A site that mixes greasy side chains with charges of both signs poses a double problem: a binder must cover the nonpolar surface without stranding charged groups away from water or a partner. Here the site was a largely helical patch at the C-terminal end of a mycobacterial forkhead-associated protein sequence, and the binder was an antibody Fv. All structures and effects described are model predictions, untested by experiment.

Target: MAETVELAMHTLLTAISELPEPTHPDFSPKATKTLADLRRLERLASSAARNAKGSPSVILALSGVRRSYNDLMMRAARSPAATLGQRLYGARHRAELNLEEAANGAGLPVSVLEDAEAERSIAPEAARAIENLIAQLTIS

Starting binder: VH: QVQLQQSDAELVKPGASVKISCKASGYTFTFLFIHWVKQKPEQGLEWIGYILLFLGRTKYNEKFKGKATLTADKSSSTAYMQLNSLTSEDSAVYFCKMGDPFYWGQGTTLTVSS VL: DIVMTQSQKFMSTSLGNRVSVTCKASQNIYDDLAWFQQKPGQSPKTLIYSASTRHSGVPDRFTGSGSGTDFTLTINNVQSEDLAEYFCQQYESSVRTFGGGTKLEIK

The predicted pose of the binder on its target:
């Protein structure tokens, strides 16, 4: 299992290394796809960590997936074409706020912010509340 | 309109401590970051740290850890900076500043003199 | 820490001229840069944020430009009240840092 995660990570790390600058029109679509793949790999690695009772090799692989996800999300948030979820992730991490704190600031359930960051559909009024939160945090 | 009102100038002896206040008013932000900045004559500005007023979360410039302690009183919207073990190197004007980019307090002059 | 460098410590100009104050970051800060004006005996005043966005009430003769590592504050049609020191500050990092300042004299 750790070997399977590491092989998939190698492919994703190559994709990350080949990304253009965030201002390039190809960046956002490719980064968004890679982030979706990292989310899927994180779920697999997390499940494997539970089944392997915290095997050191699986834990290290999971940590690497999470670090790459965070780094790419922070990079994607800087793109002019960043998604709402990418902008939310970047704004709250730079402000050092967790999801619960950010959700309280937006007046929304945590699950709605989770959905936004995972590029899942959210209601238009929730999107507007998240836009307002991002604006506040960006100038803090 | 947003205002940051700082406490009056202080004249203190070496080895003492001082606590400078910064009262925020007129803001509409959910998250209120109060930064502290040191300015010595003919020297630049040095960032000391911030406090997220309503959460009490702090961040410090490593240079000022142990020298400065940031606290807040949520009910009065007031941030505080305590400076310990004062020396002549601590003589400066200290500003509070609301988050980026907008508002500066009027400054508090600290003079450390024997 | 991100080092902010203002290579010109002093500048002198005449009324009506155009001057440019430069600021260089030691690493990419995107557009997370502010410019402040400090007149003698006063607290700083925010002029520009997000590298190029003018703060409310700031005259349009003040413009900010640049991104990444190289930034410029331009003062067009310099007025006598522009006698001040000008500082840049980055806020890309949670550890904020300032430039050393540029003092503008007006002949």
């Amino acid at each position: 299992m750790a070997e399977t995660v590491e092989l998939a990570m190698h492919t994703l790390l190559t994709a990350i290394s080949e990304l253009p600058e965030p201002t390039h029109p190809d960046f956002s679509p490719k980064a968004t796809k890679t982030l979706a793949d990292l989310r899927r790999l994180e779920r697999l690695a997390s499940s494997a960590a539970r089944n392997a009772k915290g095997s050191p090799s699986v834990i290290l692989a999971l940590s690497g997936v999470r670090r790459s996800y965070n780094d790419l999300m922070m990079r994607a948030a800087r793109s002019p074409a960043a998604t709402l979820g990418q902008r939310l992730y970047g704004a709250r991490h730079r402000a050092e706020l967790n999801l619960e704190e950010a959700a309280n600031g937006a007046g929304l359930p945590v699950s709605v912010l989770e959905d936004a960051e995972a590029e899942r559909s959210i209601a238009p009024e929730a999107a507007r509340a998240i836009e307002n939160l991002i604006a506040q945090l960006t100038i803090s | 309109q947003v205002q940051l009102q700082q406490s009056d100038a202080e004249l203190v002896k070496p080895g003492a401590s001082v606590k400078i206040s910064c009262k925020a008013s007129g803001y509409t932000f959910t998250f209120l970051f109060i930064h502290w900045v040191k300015q010595k004559p003919e020297q630049g500005l040095e960032w000391i740290g911030y406090i997220l007023l309503f959460l009490g979360r702090t961040k410090y410039n490593e240079k000022f850890k142990g020298k400065a302690t940031l606290t807040a009183d949520k009910s009065s919207s007031t941030a505080y900076m305590q400076l310990n073990s004062l020396t002549s190197e601590d003589s400066a004007v200290y500003f509070c500043k609301m988050g980026d980019p907008f508002y500066w307090g009027q400054g508090t002059t600290l003079t450390v003199s024997s | 820490d991100i080092v902010m460098t203002q290579s010109q410590k002093f500048m002198s100009t005449s009324l009506g001229n155009r001057v440019s104050v430069t600021c260089k970051a030691s690493q990419n800060i995107y557009d997370d840069l502010a410019w402040f004006q400090q007149k003698p005996g006063q607290s700083p005043k925010t002029l520009i944020y997000s590298a190029s966005t003018r703060h409310s009430g700031v005259p349009d003769r003040f413009t900010g430009s640049g991104s990444g590592t190289d930034f410029t504050l331009t003062i067009n049609n310099v007025q006598s009240e522009d006698l001040a020191e000008y500082f840049c500050q980055q806020y890309e990092s949670s550890v904020r840092t300032f430039g050393g300042g540029t003092k503008l004299e007006i002949k």

Binder residues are marked HC (heavy chain) or LC (light chain) and numbered sequentially along each chain; unmarked residues are the target's. Each mutant was compared with the parent, the best design up to that point.

The first mutant had isoleucine in place of HC Thr30, which lay against Gly105 and made a backbone hydrogen bond to Gln136, and alanine in place of LC Ser94, which grazed Glu96. Adding these substitutions was predicted to make binding no different, so the parent stayed. The isoleucine met Asn104 and Gly105 without the hydrogen bond, and the alanine had no lasting contact. Added packing may have offset the lost bond.

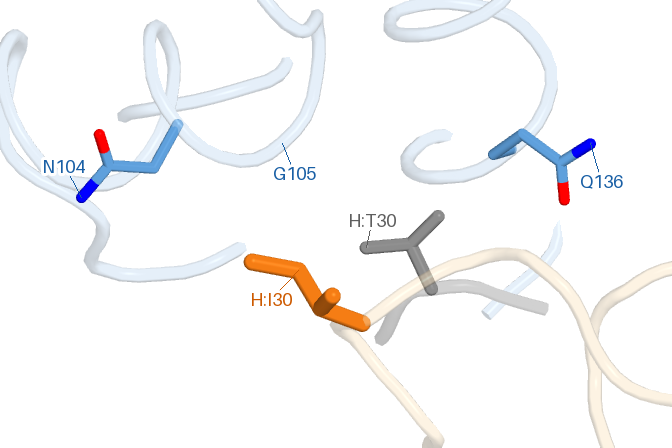
Isoleucine (orange) in place of HC Thr30 (gray), with target Asn104, Gly105 and Gln136 in blue. Here and below, any dashes link polar atoms that lie close in one sampled model; only those that persist from model to model count as bonds in the text.

Next came glutamate in place of LC Tyr30, which rested on Arg78, and tryptophan in place of LC Asp32, which formed a salt bridge with it. The pair left a much weaker predicted binder and was dropped. The mutant could not be placed reliably, so any reason was conjecture; disturbing two partners of Arg78 at once may have been too much.

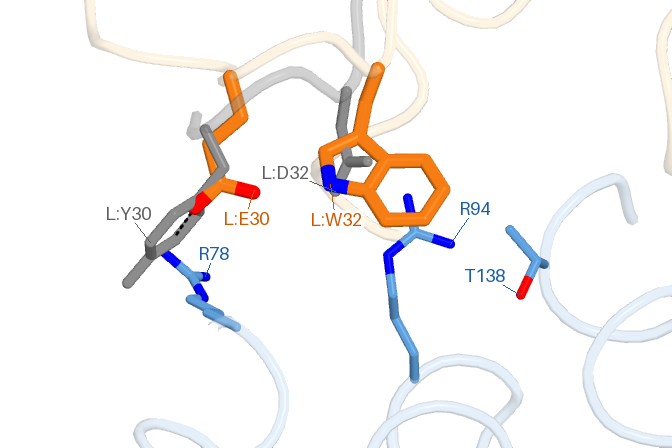
Tryptophan in place of LC Asp32 and glutamate in place of LC Tyr30, near Arg78, Arg94 and Thr138.

HC Phe31 sat among Leu97, Gly105, Leu133 and Leu137, while HC Arg57 paired with Glu101 and hydrogen-bonded to the Glu96 backbone. A mutant put glutamine and tryptophan in their respective places, along with leucine in place of HC Thr30 and glutamine in place of LC Asp32. Its modelled binding was judged far worse, and it was discarded. No dependable pose emerged. A polar amide among leucines and the removal of salt-bridging charges were both plausible causes.

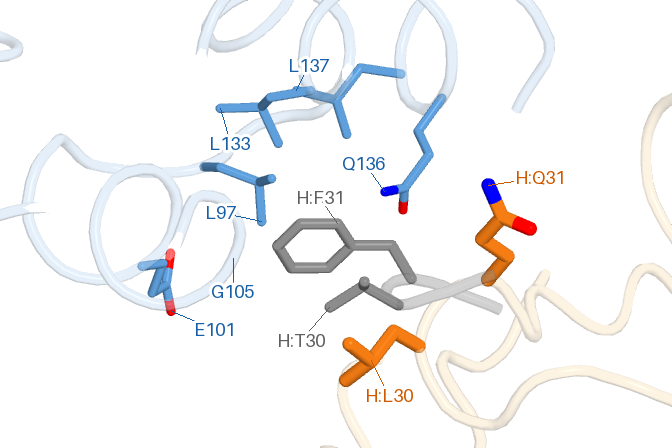
Glutamine in place of HC Phe31 and leucine in place of HC Thr30, overlaid on the earlier pose near Leu97, Gly105, Gln136 and Leu137.

Leucine then went in place of both HC Phe31, in its nonpolar pocket, and HC Arg57, the partner of Glu101. Modelling suggested that the binder lost much of its affinity, and the parent stood. The binding mode was again uncertain. Leucine may have underfilled the pocket, and it could offer Glu101 no countercharge.

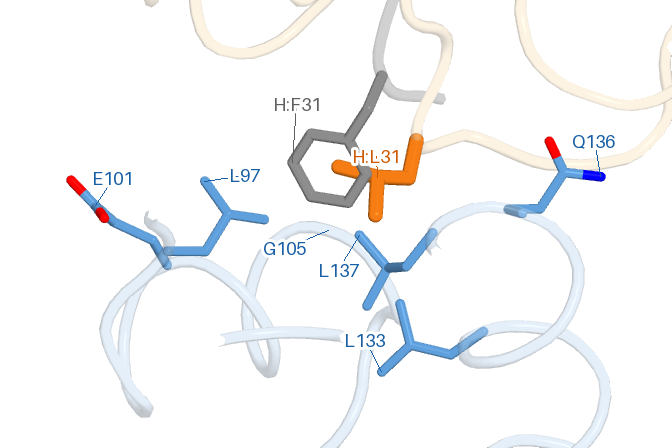
Leucine in place of HC Phe31, near Leu97, Gly105, Leu133 and Leu137.

The following mutant carried proline in place of HC Asp100, which leaned on Ile139, and threonine in place of LC Ser94, at the fringe of Glu96. These substitutions were expected to make binding tighter, and the mutant became the parent. Proline kept the Ile139 contact, threonine had no steady partner, and LC Glu92 gained a backbone hydrogen bond to Arg94. A nonpolar, loop-stiffening ring probably suited Ile139 better than a carboxylate, though neither substitution was tried alone.

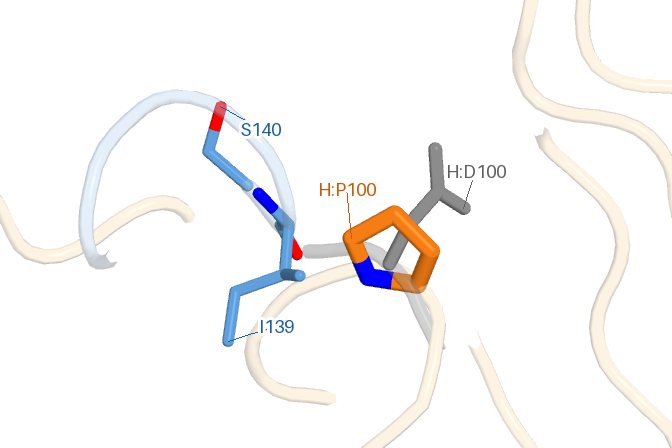
Proline in place of HC Asp100, beside Ile139 and Ser140.

Tyrosine was put in place of both HC Leu55, which brushed Leu97 and Glu101, and HC Phe102, which contacted Ile139. With them came serine in place of LC Asp32, by now bridging Arg78 and Arg94, and histidine in place of LC Tyr91, whose backbone bonded to Arg94. The result was a much weaker binder by prediction and was not kept. HC Tyr102 added a hydrogen bond to the Ile139 backbone, but the other new residues made only glancing contacts. The LC Asp32 salt bridges vanished, as did backbone bonds to Arg94 and Gln136, losses that likely outweighed the gain.

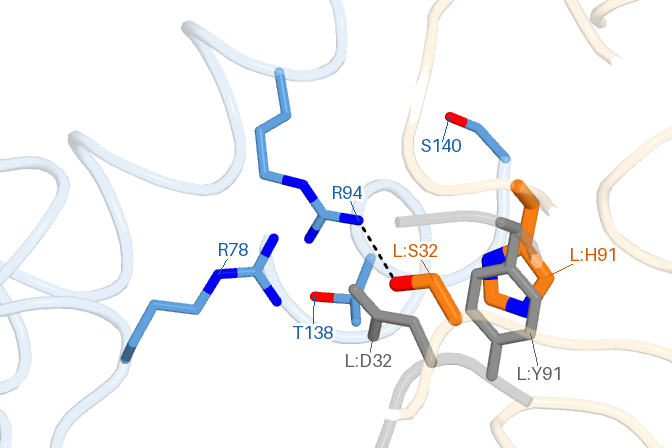
Histidine in place of LC Tyr91 and serine in place of LC Asp32, near Arg78, Arg94, Thr138 and Ser140.

Serine was tried alone in place of HC Gly99, which only skimmed Ile139 and Ser140. Modelled binding was judged better, making this the parent. The serine nestled against Ser140, HC His35 gained a hydrogen bond to the Ser140 backbone, and HC Lys59 settled against Glu96, although HC Phe31 lost a backbone bond to Gln136. A small side chain seemed to fill a gap beside the target's terminus.

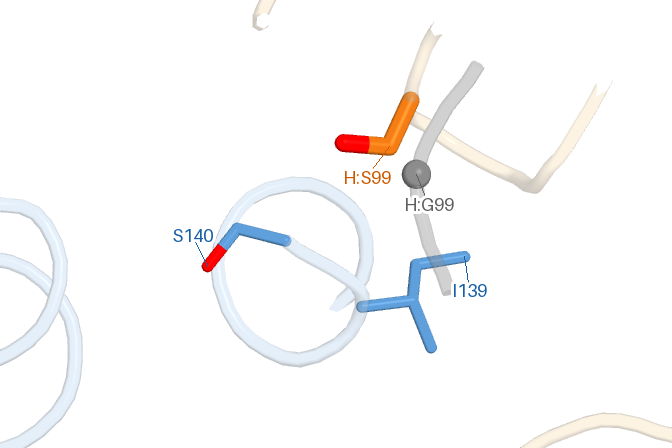
Serine in place of HC Gly99, beside Ile139 and Ser140.

Another mutant had tyrosine in place of HC His35, that partner of Ser140, and aspartate in place of LC Glu92, which was salt-bridged to Arg78. Modelling suggested a large loss of affinity, and neither was retained. With no trustworthy pose, the cause stayed open: tyrosine may have crowded the terminus, or the shorter acid may have fallen short of Arg78.

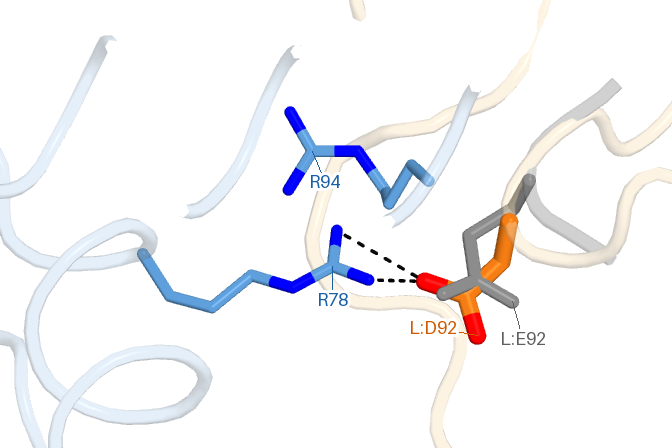
Aspartate in place of LC Glu92, near Arg78 and Arg94.

Tyrosine in place of HC Phe29, which touched Gln136, was combined with leucine in place of HC Ser99, next to Ser140. Asparagine also replaced both HC Pro100, against Gln136 and Ile139, and LC Tyr91, which touched Ile139 and bonded to Arg94. The set was expected to make binding weaker and was set aside. HC Asn100 bonded to the Ala135 backbone and LC Asn91 kept the Arg94 bond, but neither covered Ile139. HC Tyr29 disengaged, HC Leu99 made only slight contact, and the HC His35 bond disappeared. A looser hold on the target's last residues was the likely cost.

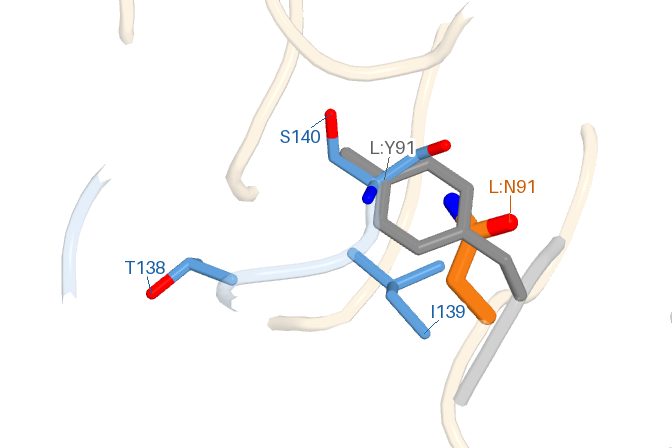
Asparagine in place of LC Tyr91, near Thr138, Ile139 and Ser140.

Glutamate went in place of HC Phe31, among the target's leucines, and asparagine in place of LC Ser50, at the edge of Ile139. This left a far weaker predicted binder, which was abandoned. Its position on the target was unresolved, but burying a charge in a greasy pocket near Glu101 would plausibly be costly.

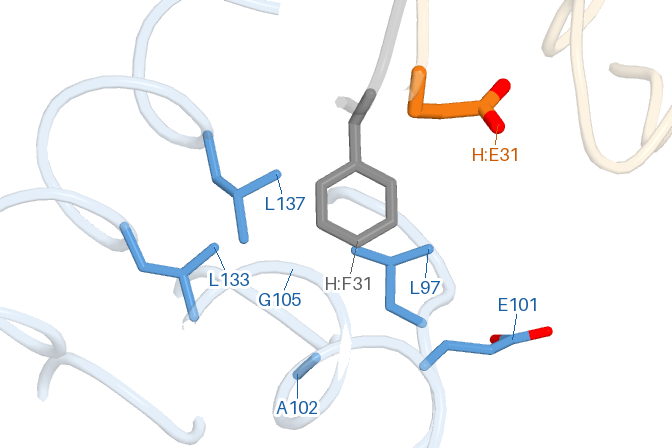
Glutamate in place of HC Phe31, superimposed on the earlier pose near Leu97, Glu101, Leu133 and Leu137.

The next mutant had glycine in place of HC Phe29, beside Gln136, and tryptophan in place of HC Phe33, against Ala95 and Ser140. It also had valine in place of HC Pro101, which grazed Ile139, and leucine in place of HC Phe102, which rested on it. Its computed binding was judged better, and it became the parent. The tryptophan met Leu137 and Ser140, the leucine stayed on Ile139, and HC Ser99 gained a hydrogen bond to the Ile139 backbone. Glycine and valine had no persistent contacts. The larger ring may have extended the nonpolar cover, but credit could not be divided.

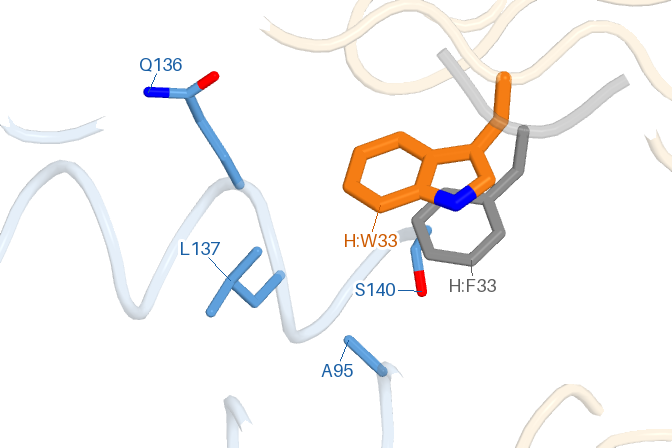
Tryptophan in place of HC Phe33, near Ala95, Leu137 and Ser140.

Tyrosine alone was put in place of LC Asp32, the salt-bridge partner of Arg78 and Arg94. Modelling suggested that the binder retained its affinity, and the parent was unchanged. The tyrosine hydrogen-bonded to Arg78 and lay against Arg94 and Thr138, apparently compensating for the charge. Loss of this aspartate's charge was therefore unlikely to explain the earlier setbacks by itself.

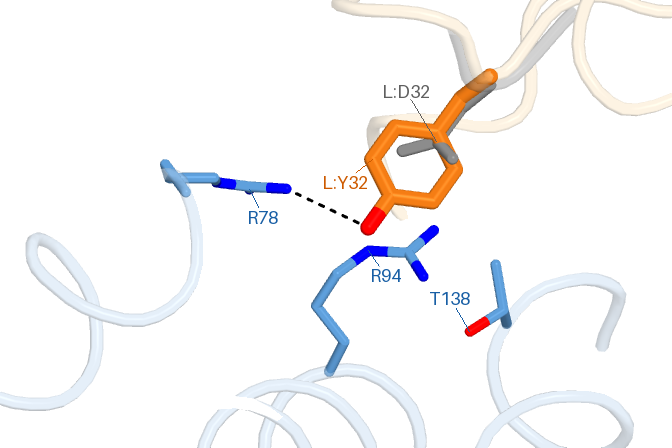
Tyrosine in place of LC Asp32, with Arg78, Arg94 and Thr138.

Asparagine went in place of LC Asp31, which had no regular contact with the target. This was predicted to make binding no different and was not adopted. The asparagine also stayed clear, consistent with a position outside the interface.

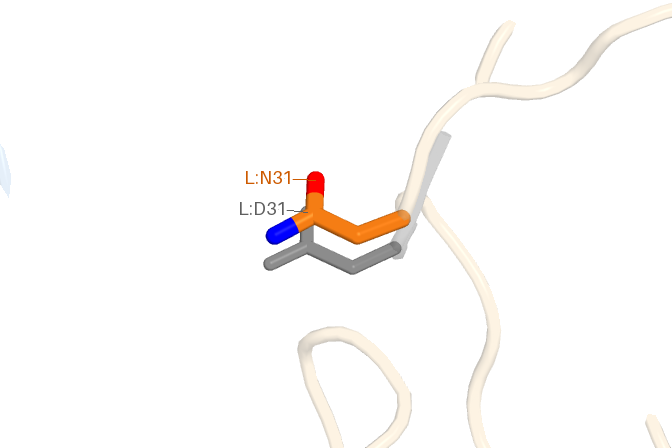
Asparagine in place of LC Asp31, with no target residue near enough to draw.

A further mutant had leucine in place of HC Phe31 in the pocket, phenylalanine in place of HC Trp33 on Leu137 and Ser140, isoleucine in place of HC Leu55 on Glu101, and arginine in place of LC Tyr30 on Arg78. These left a much weaker predicted binder, and the parent remained. The isoleucine kept its contact, but the leucine no longer reached Leu97 or Leu133, and the phenylalanine missed Leu137. The arginine brought positive charge close to Arg78 and Arg94, and the LC Asp32 bridge to Arg78 broke. Thinner packing and repulsion probably both contributed.

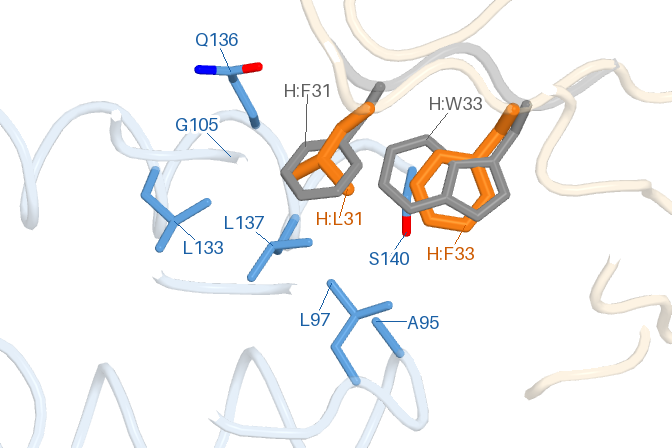
Leucine in place of HC Phe31 and phenylalanine in place of HC Trp33, near Leu97, Leu133, Leu137 and Ser140.

The best design overall carried HC Gly29, Trp33, Ser99, Pro100, Val101 and Leu102, with LC Thr94. It was predicted to bind far better than the start, through a confidently modelled interface.

Final binder: VH: QVQLQQSDAELVKPGASVKISCKASGYTGTFLWIHWVKQKPEQGLEWIGYILLFLGRTKYNEKFKGKATLTADKSSSTAYMQLNSLTSEDSAVYFCKMSPVLYWGQGTTLTVSS VL: DIVMTQSQKFMSTSLGNRVSVTCKASQNIYDDLAWFQQKPGQSPKTLIYSASTRHSGVPDRFTGSGSGTDFTLTINNVQSEDLAEYFCQQYESTVRTFGGGTKLEIK

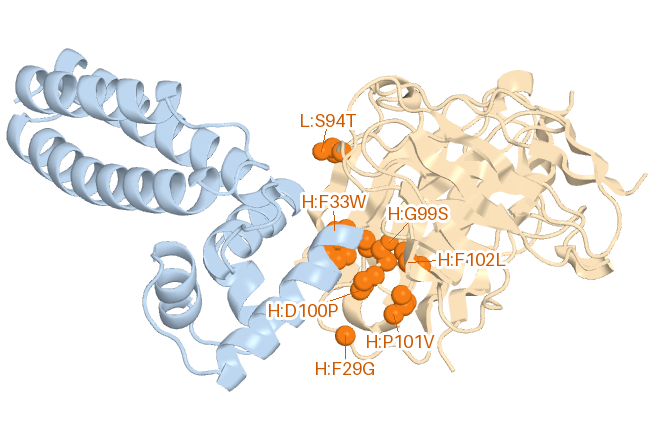
The final complex, with the target pale blue, the binder pale orange and side chains that differ from the start as orange spheres.

The predictions favored aromatic bulk on the target's leucines: phenylalanine at HC 31 and tryptophan at HC 33. Around Ile139 they favored nonpolar cover from HC Pro100, HC Leu102, LC Tyr49 and LC Tyr91, while a small serine at HC 99, with HC His35 and LC Arg96, hydrogen-bonded to the terminal backbone. On the flanks, HC Arg57 and HC Lys59 matched Glu101 and Glu96, and LC Glu92, LC Tyr30 and either aspartate or tyrosine at LC 32 met the arginines. They disfavored smaller or polar residues at HC 31, bulk at HC 35 or HC 99, loss of HC Arg57, and positive charge facing Arg78 and Arg94, though each of these warnings came from mutants with several substitutions.